Biochemist: The target is a bacterial antibiotic biosynthesis monooxygenase.

Target sequence: MILRRWRGVIRTAEREAYRAYIAGTGGSDYTSTLGNLGWQMLFRDLGDGTSEVVTMSWWRSLDDIRAFAGADIAVARYYPEDDRFLLERPREVEHSEVADGSLFSG

Starting minibinder: MSNEERMARIEARVREAAYTLVDAEHVLQRRERESPSPEVEALIRRYRVIKAAYKEIVRKVRESDGSAEALAELERMLDTLEAALAELVRRLQ

Predicted complex (target, then binder):
């Protein structure tokens, strides 16, 4: 199992608008990709009117991530209106092997 | 061939369709940004229709009971999707 982790920064006032935008874009594409095991979006207030955003997605394999992210899975996937929201926009994302843990039961 | 083996082949076909869709999206986003035209707009509309059909197939794979009837329906839907994708790819060249 692989964790794909992306981090960005948005204006705190735009959290709900951004959440809804991601749900219809990246969130929809996570759930419509075979081999995606789940995803979460996390906000953290940075205290200066901005918020950190983290998306975490869990995958069966790297090949399943390629079906979401394209051939170079290390490159972050962006959608047309991302630039309207994002104050920090990384080129790359991180992948980690899930070595141990417990997830929410279904 | 077992139904389990048919389902595995269906999933592989879905994965390949996803690779093609992601690549097509990148090309269309670049053209829309750099060289917008009525032709690029028509290709984007066609891409959206194909992507919606792809998403319907994924949903049916997840809901499938693995019966031969369900698998045959998925295979027919994939035949149609793959033909539409091939047409889109040719128009992007």
């Amino acid at each position: 199992m692989i964790l794909r982790r992306w981090r960005g920064v948005i204006r705190t006032a735009e959290r709900e608008a951004y959440r809804a935008y991601i749900a219809g874009t990246g969130g929809s594409d996570y759930t419509s990709t075979l081999g995606n095991l789940g995803w979460q979006m996390l906000f953290r207030d940075l205290g200066d009117g901005t918020s950190e955003v983290v998306t975490m997605s869990w995958w069966r394999s790297l090949d399943d991530i390629r079906a979401f992210a394209g051939a170079d899975i290390a490159v972050a996937r962006y959608y047309p209106e991302d630039d309207r929201f994002l104050l920090e926009r990384p080129r790359e994302v991180e992948h980690s092997e899930v070595a141990d843990g417990s997830l929410f039961s279904g | 061939m077992s139904n389990e083996e048919r389902m595995a082949r269906i999933e592989a076909r879905v994965r390949e369709a996803a690779y093609t869709l992601v690549d097509a999206e990148h090309v269309l986003q670049r053209r829309e940004r750099e060289s917008p035209s009525p032709e690029v707009e028509a290709l984007i509309r066609r891409y959206r229709v194909i992507k919606a059909a792809y998403k319907e197939i994924v949903r049916k794979v997840r809901e499938s009971d693995g019966s031969a009837e369900a698998l045959a329906e998925l295979e027919r839907m994939l035949d149609t999707l793959e033909a539409a994708l091939a047409e889109l790819v040719r128009r992007l060249q």

Structural biologist: Every structure and change in binding here is computed, not measured.

Biochemist: The first trial changes binder Lys51 to Glu. What happens?

Structural biologist: Lys51, on helix 2, forms a salt bridge with target Asp29 but lies near the target's positive Arg77. Predicted binding is about the same, so the start remains the running best. Glu51 sits beside the negative Asp29, and binder Lys55, Val58 and Val61 lose contacts. Either charge meets a like charge here, which may explain the tie.

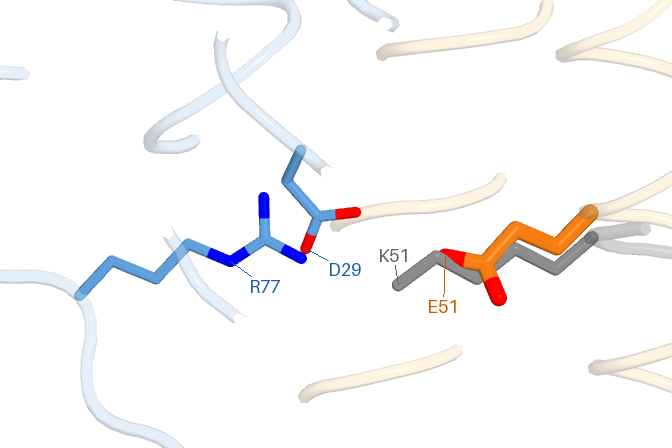
Lys51 to Glu near target Asp29 and Arg77, with the old side chain gray, the new one orange and target residues blue. The close-ups each come from a single predicted structure, whose polar contacts are dashed; the discussion ignores those that don't recur across predictions.

Biochemist: What about binder His26 to Asn?

Structural biologist: His26, on helix 1, grazes target Ala69. Predicted binding holds level, and His stays. Asn makes no lasting contact, suggesting that the histidine's touch contributes little.

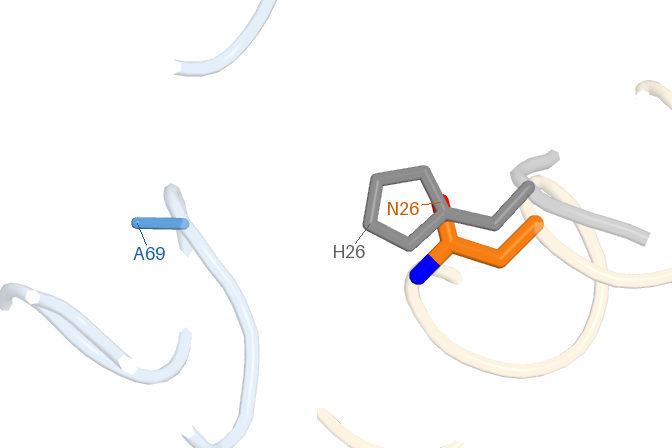
His26 to Asn beside target Ala69.

Biochemist: And binder Tyr19 to Phe, Val49 to Ala and Lys60 to Arg together?

Structural biologist: Tyr19, on helix 1, hydrogen-bonds to the backbone of target Asp63 and rests against Arg66 and Ala67. The other two, on helix 2, are off the interface. The trial is a predicted loss. Phe lacks the hydroxyl for that bond and only brushes Arg66, a likely cause, though the mutation isn't isolated.

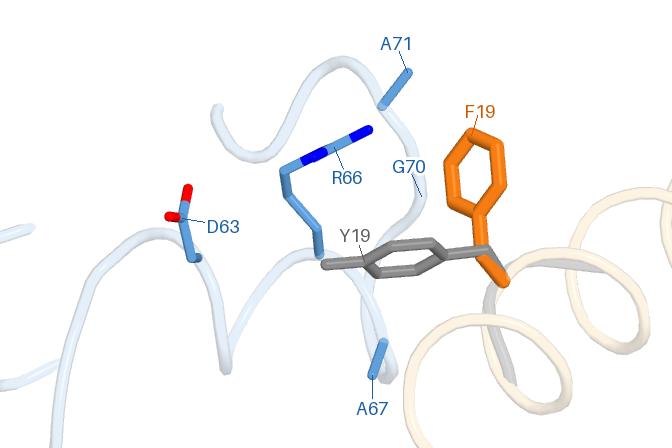
Tyr19 to Phe with target Asp63, Arg66 and Ala67.

Biochemist: How do binder Ala18 to Arg, Tyr19 to His and Lys55 to Ser fare?

Structural biologist: Ala18 sits against target Ala67, beside the Tyr19 contacts. Lys55, on helix 2, hydrogen-bonds to target Ser28, pairs with Asp29 and touches Ser32. Predicted binding is far weaker, and the binder cannot be placed reliably. Arg may be too bulky at 18, but any of the three could be responsible.

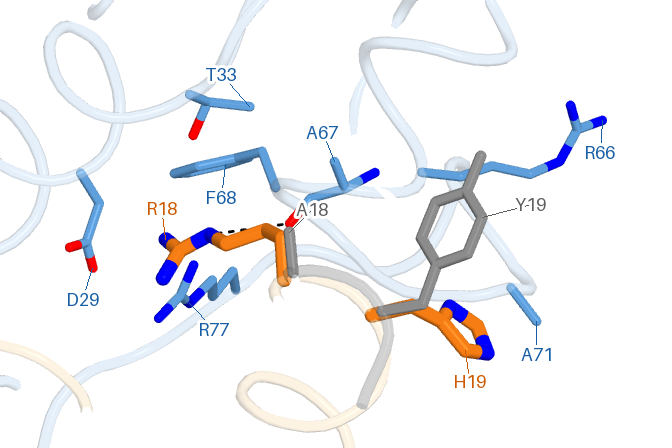
Ala18 to Arg and Tyr19 to His near target Arg66, Ala67 and Phe68.

Biochemist: What does binder Leu74 to Ile do?

Structural biologist: Leu74, on helix 3, has no regular target partner. Predicted binding is essentially unchanged, so Leu stays. Ile finds no partner either, probably why the swap matters little.

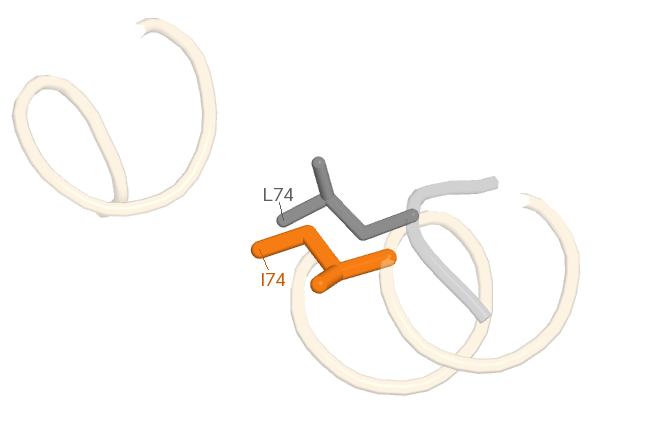
Leu74 to Ile, with no target residue nearby.

Biochemist: And binder His26 to Leu?

Structural biologist: His26 has only its light touch on target Ala69. This is a large predicted gain, and the design becomes the running best. Leu also just grazes Ala69, while binder Glu25 now lies near the like-charged target Asp29, so the contacts don't explain the gain. Perhaps leucine helps by being nonpolar and favoring a helix.

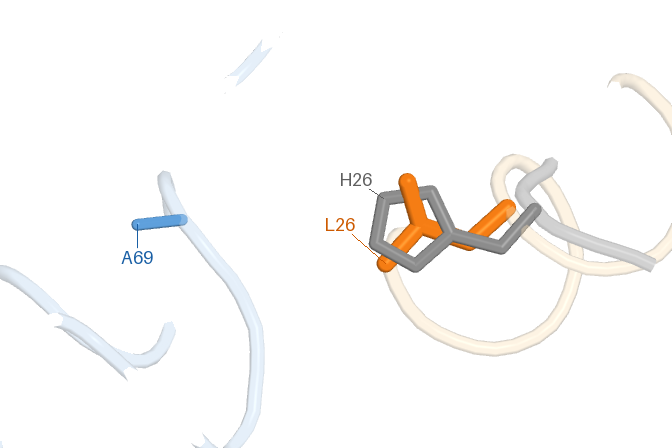
His26 to Leu beside target Ala69.

Biochemist: What about binder Ala72 to Ser?

Structural biologist: Ala72 is on helix 3, off the interface. Predicted binding matches the running best, which keeps Ala. The added hydroxyl finds nothing on the target to bond with.

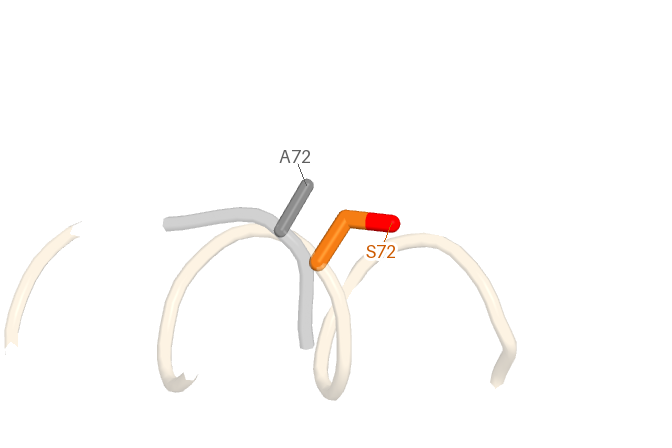
Ala72 to Ser, with no target residue nearby.

Biochemist: How about binder Val14 to Ile, Ala18 to Thr and Gln29 to His?

Structural biologist: All are on helix 1: Val14 meets target Leu34, Ala18 meets target Ala67, and Gln29 hydrogen-bonds to the backbone of target Tyr78. A large predicted loss follows, with no dependable binding arrangement. Enlarging residue 18 is again a suspect, though the other mutations could contribute.

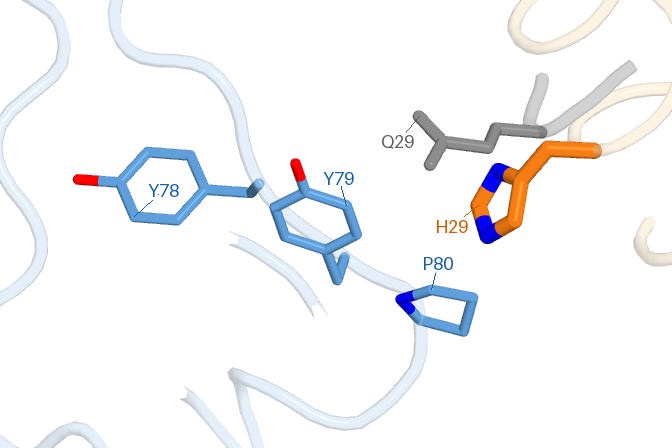
Gln29 to His near target Tyr78, Tyr79 and Pro80.

Biochemist: And binder Tyr19 to Phe, Leu26 to Arg and Ala83 to Pro?

Structural biologist: Tyr19 holds target Asp63, Arg66 and Ala67, Leu26 skims target Ala69, and Ala83 is off the interface. Predicted binding is much weaker. Phe19 shifts onto target Gly70 and Ala71, binder Val22 loses Gly70, and Arg26 hydrogen-bonds to the Ala69 backbone. Losing Tyr and Leu probably hurts, and proline may distort helix 3, but their effects can't be separated.

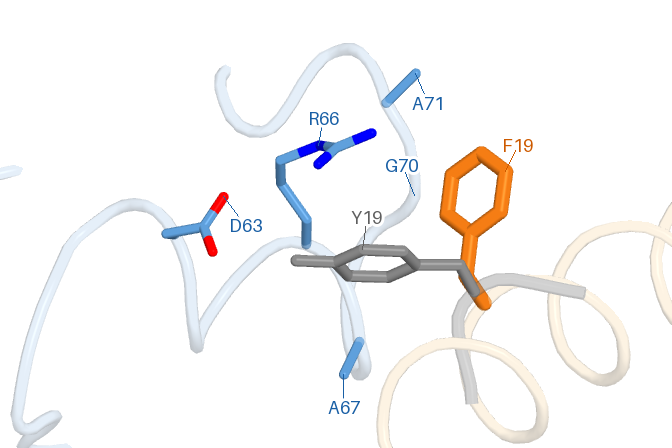
Tyr19 to Phe with target Asp63, Arg66, Ala67, Gly70 and Ala71.

Biochemist: What does binder Tyr19 to Arg do alone?

Structural biologist: It replaces the tyrosine that bonds to target Asp63 and leans on Arg66 and Ala67. The result is a predicted loss. Arg forms a salt bridge with Asp63 and keeps Ala67, but the backbone bond and Arg66 contact disappear, and binder Val58 leaves target Leu34. A charge pair apparently cannot replace the ring and hydroxyl.

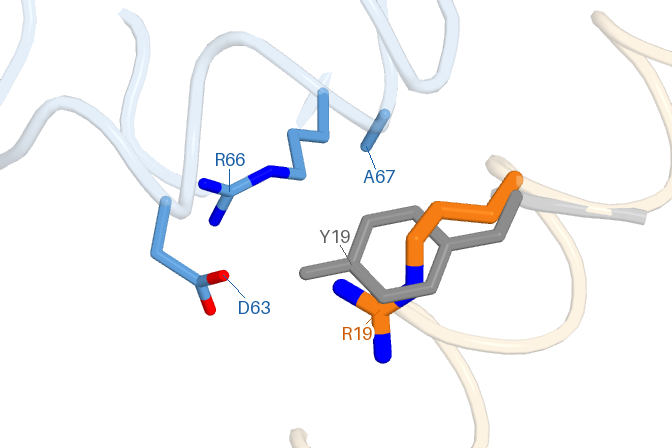
Tyr19 to Arg with target Asp63, Arg66 and Ala67.

Biochemist: How do binder Glu4 to Ala, Ala18 to Gly and Leu85 to Ala fare?

Structural biologist: Ala18 rests on target Ala67, while Glu4 on helix 1 and Leu85 on helix 3 lie outside the interface. Predicted binding is stronger, so all three join Leu26 in the running best. Gly18 scarcely reaches Ala67, but binder Val22 now settles against it, and binder Arg62 adds a bond to the backbone of target Asn36. Binder Lys51 is no longer near target Arg77, though binder Val61 loses target Leu34. Glycine may let helix 1 sit closer, but no mutation earns the credit alone.

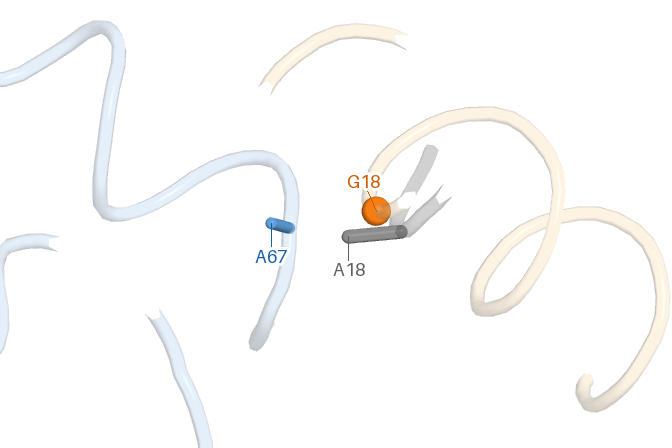
Ala18 to Gly beside target Ala67.

Biochemist: What about binder Val14 to Ile, Tyr19 to Arg and Val49 to Ala?

Structural biologist: Val14 touches target Leu34, Tyr19 engages target Asp63, Arg66 and Ala67, and Val49 has no partner. Predicted binding is weaker. Ile14 keeps Leu34, while Arg19 pairs with Asp63 and touches Arg66 without the backbone bond. Arg19 is the likeliest cause, given its predicted loss alone.

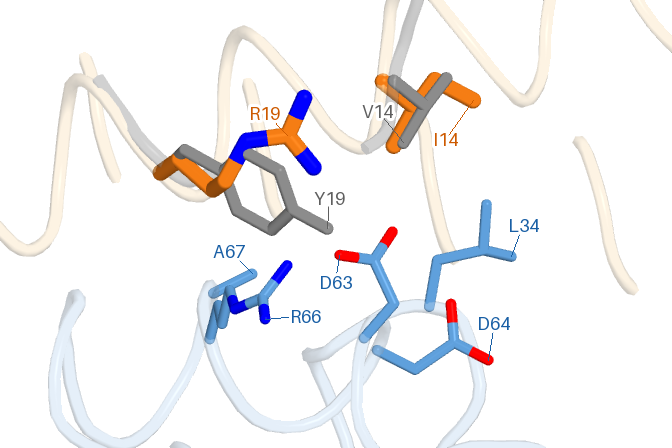
Tyr19 to Arg and Val14 to Ile near target Leu34, Asp63 and Arg66.

Biochemist: And binder Glu11 to Pro, Val22 to Phe and Glu25 to Asp?

Structural biologist: Along helix 1, Glu11 touches target Leu34 and pairs with Arg60, Val22 covers target Ala67 and Gly70, and Glu25 pairs with target Arg77. The predicted loss is large. Phe22 spreads across target Phe68, Ala69, Gly70 and Arg77, and Asp25 keeps its salt bridge, but Pro11 loses Arg60 and hardly reaches Leu34. Proline may disrupt the helix, or Phe may crowd the interface despite its added contacts.

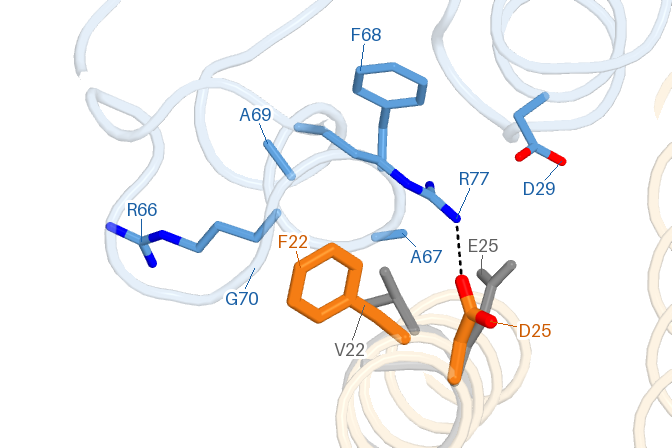
Val22 to Phe and Glu25 to Asp near target Phe68, Gly70 and Arg77.

Biochemist: What happens with binder Leu26 to Gln?

Structural biologist: Leu26 now lightly touches target Ala69, Gly70 and Arg77. Predicted binding weakens. Gln gains a hydrogen bond to the Ala69 backbone, which may not repay the cost of stripping water from its amide.

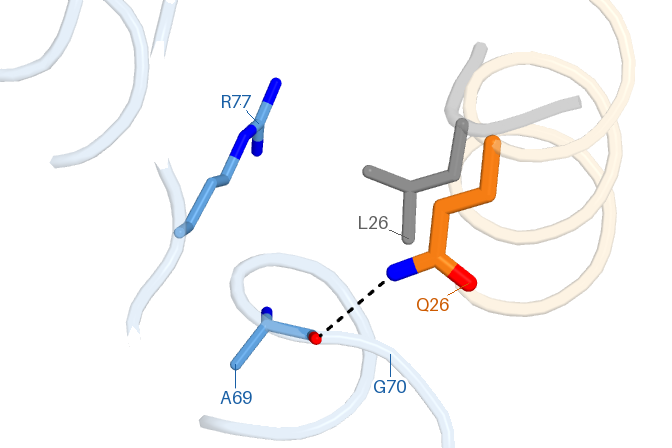
Leu26 to Gln near target Ala69, Gly70 and Arg77.

Biochemist: And binder Arg31 to Leu?

Structural biologist: Arg31, on helix 1, makes no consistent target contact. There is no clear predicted change, and Arg stays. Leu doesn't engage the target either, so this charge seems dispensable.

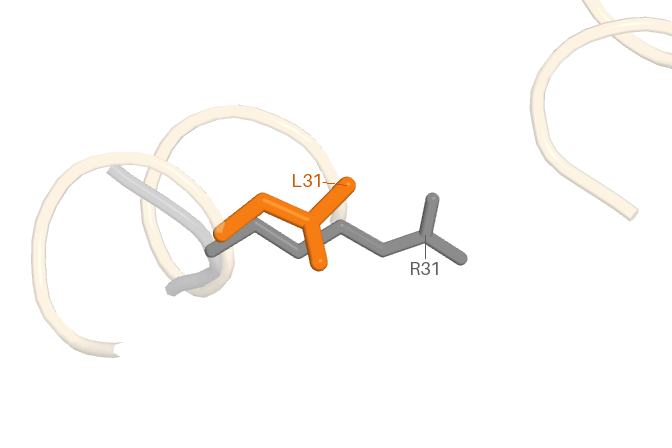
Arg31 to Leu, with no target residue nearby.

Biochemist: How about binder Leu26 to Val?

Structural biologist: Leu26 skims target Ala69, Gly70 and Arg77. The mutation brings a predicted loss. Val loses those touches, although binder Lys55 regains its salt bridge with target Asp29. Being nonpolar seems insufficient: valine is shorter, and its branching near the backbone suits a helix less well.

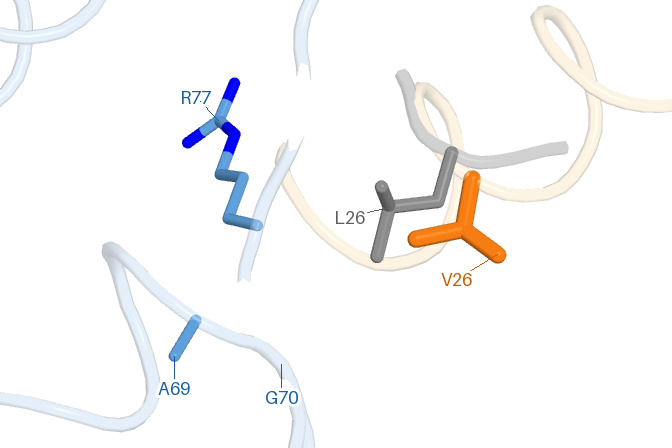
Leu26 to Val near target Ala69, Gly70 and Arg77.

Biochemist: What does binder Glu25 to Lys do?

Structural biologist: Glu25 pairs with target Arg77 while lying near target Asp29. Predicted binding is weaker. Lys25 pairs with Asp29 instead, and binder Lys51 loses its own bridge there. The lysines probably compete for one acid, leaving Arg77 without its partner.

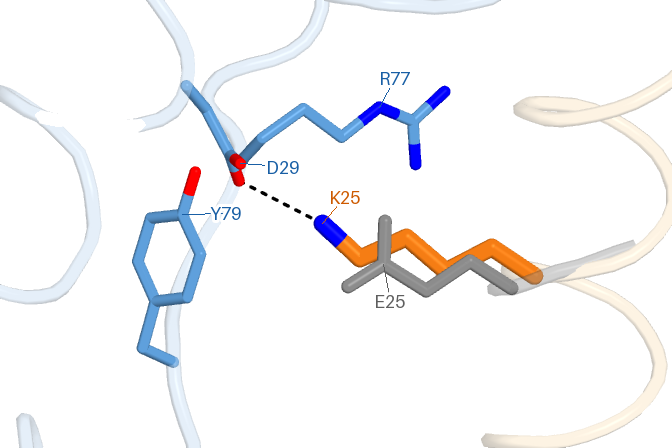
Glu25 to Lys near target Asp29, Arg77 and Tyr79.

Biochemist: And binder Arg62 to Gln?

Structural biologist: Arg62, on helix 2, hydrogen-bonds to the target backbone at Thr31, Thr33 and Asn36. Predicted binding stays about level, and the running best keeps Arg. Gln merely brushes Thr31, and binder Val58 loses target Leu34, but binder Lys55 pairs with target Asp29 again. That may compensate, or the backbone bonds may be worth less than they appear.

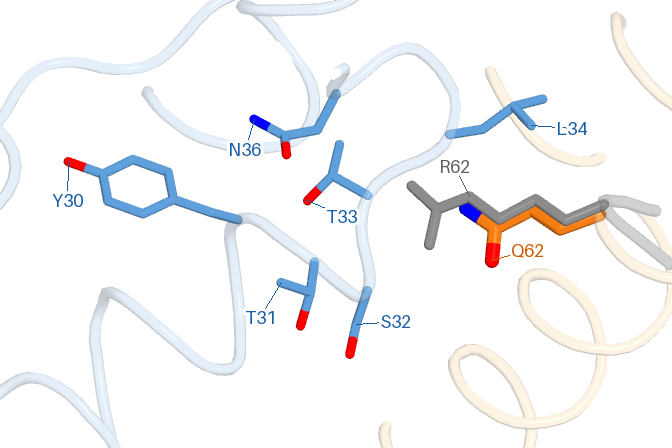
Arg62 to Gln near target Thr31, Thr33 and Asn36.

Biochemist: Which design is best overall?

Structural biologist: The one carrying Glu4 to Ala, Ala18 to Gly, His26 to Leu and Leu85 to Ala. Its predicted binding is far stronger than the start's, and its interface is modelled with confidence.

Final sequence: MSNAERMARIEARVREAGYTLVDAELVLQRRERESPSPEVEALIRRYRVIKAAYKEIVRKVRESDGSAEALAELERMLDTLEAAAAELVRRLQ

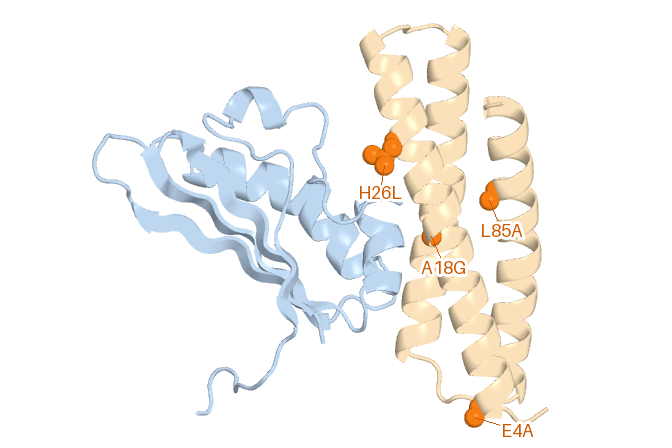
The final complex, with the target pale blue, the binder pale orange and side chains that differ from the start as orange spheres.

Biochemist: So what does this target want from a binder?

Structural biologist: On helix 1, the predictions favor Tyr19, with its hydroxyl on the backbone of target Asp63 and its ring against Arg66 and Ala67. They favor Leu at binder position 26, despite its light contacts, and, less certainly, a tiny residue at 18.

The modelled packing uses modest nonpolar side chains: binder Val14 and Val58 on target Leu34, and binder Val22 on target Ala67 and Gly70. Around them, binder Glu11, Arg15, Glu25 and Lys51 pair with target Arg60, Asp64, Arg77 and Asp29, respectively. An acid is favored at 25, whereas 51 tolerates Glu and the backbone-bonding Arg62 tolerates Gln.

The predictions argue against replacing Tyr19, putting polar or shorter residues at 26, or reversing the charge at 25. Larger residues at 18 and prolines within helices also look unfavorable, though that evidence comes only from combined mutations.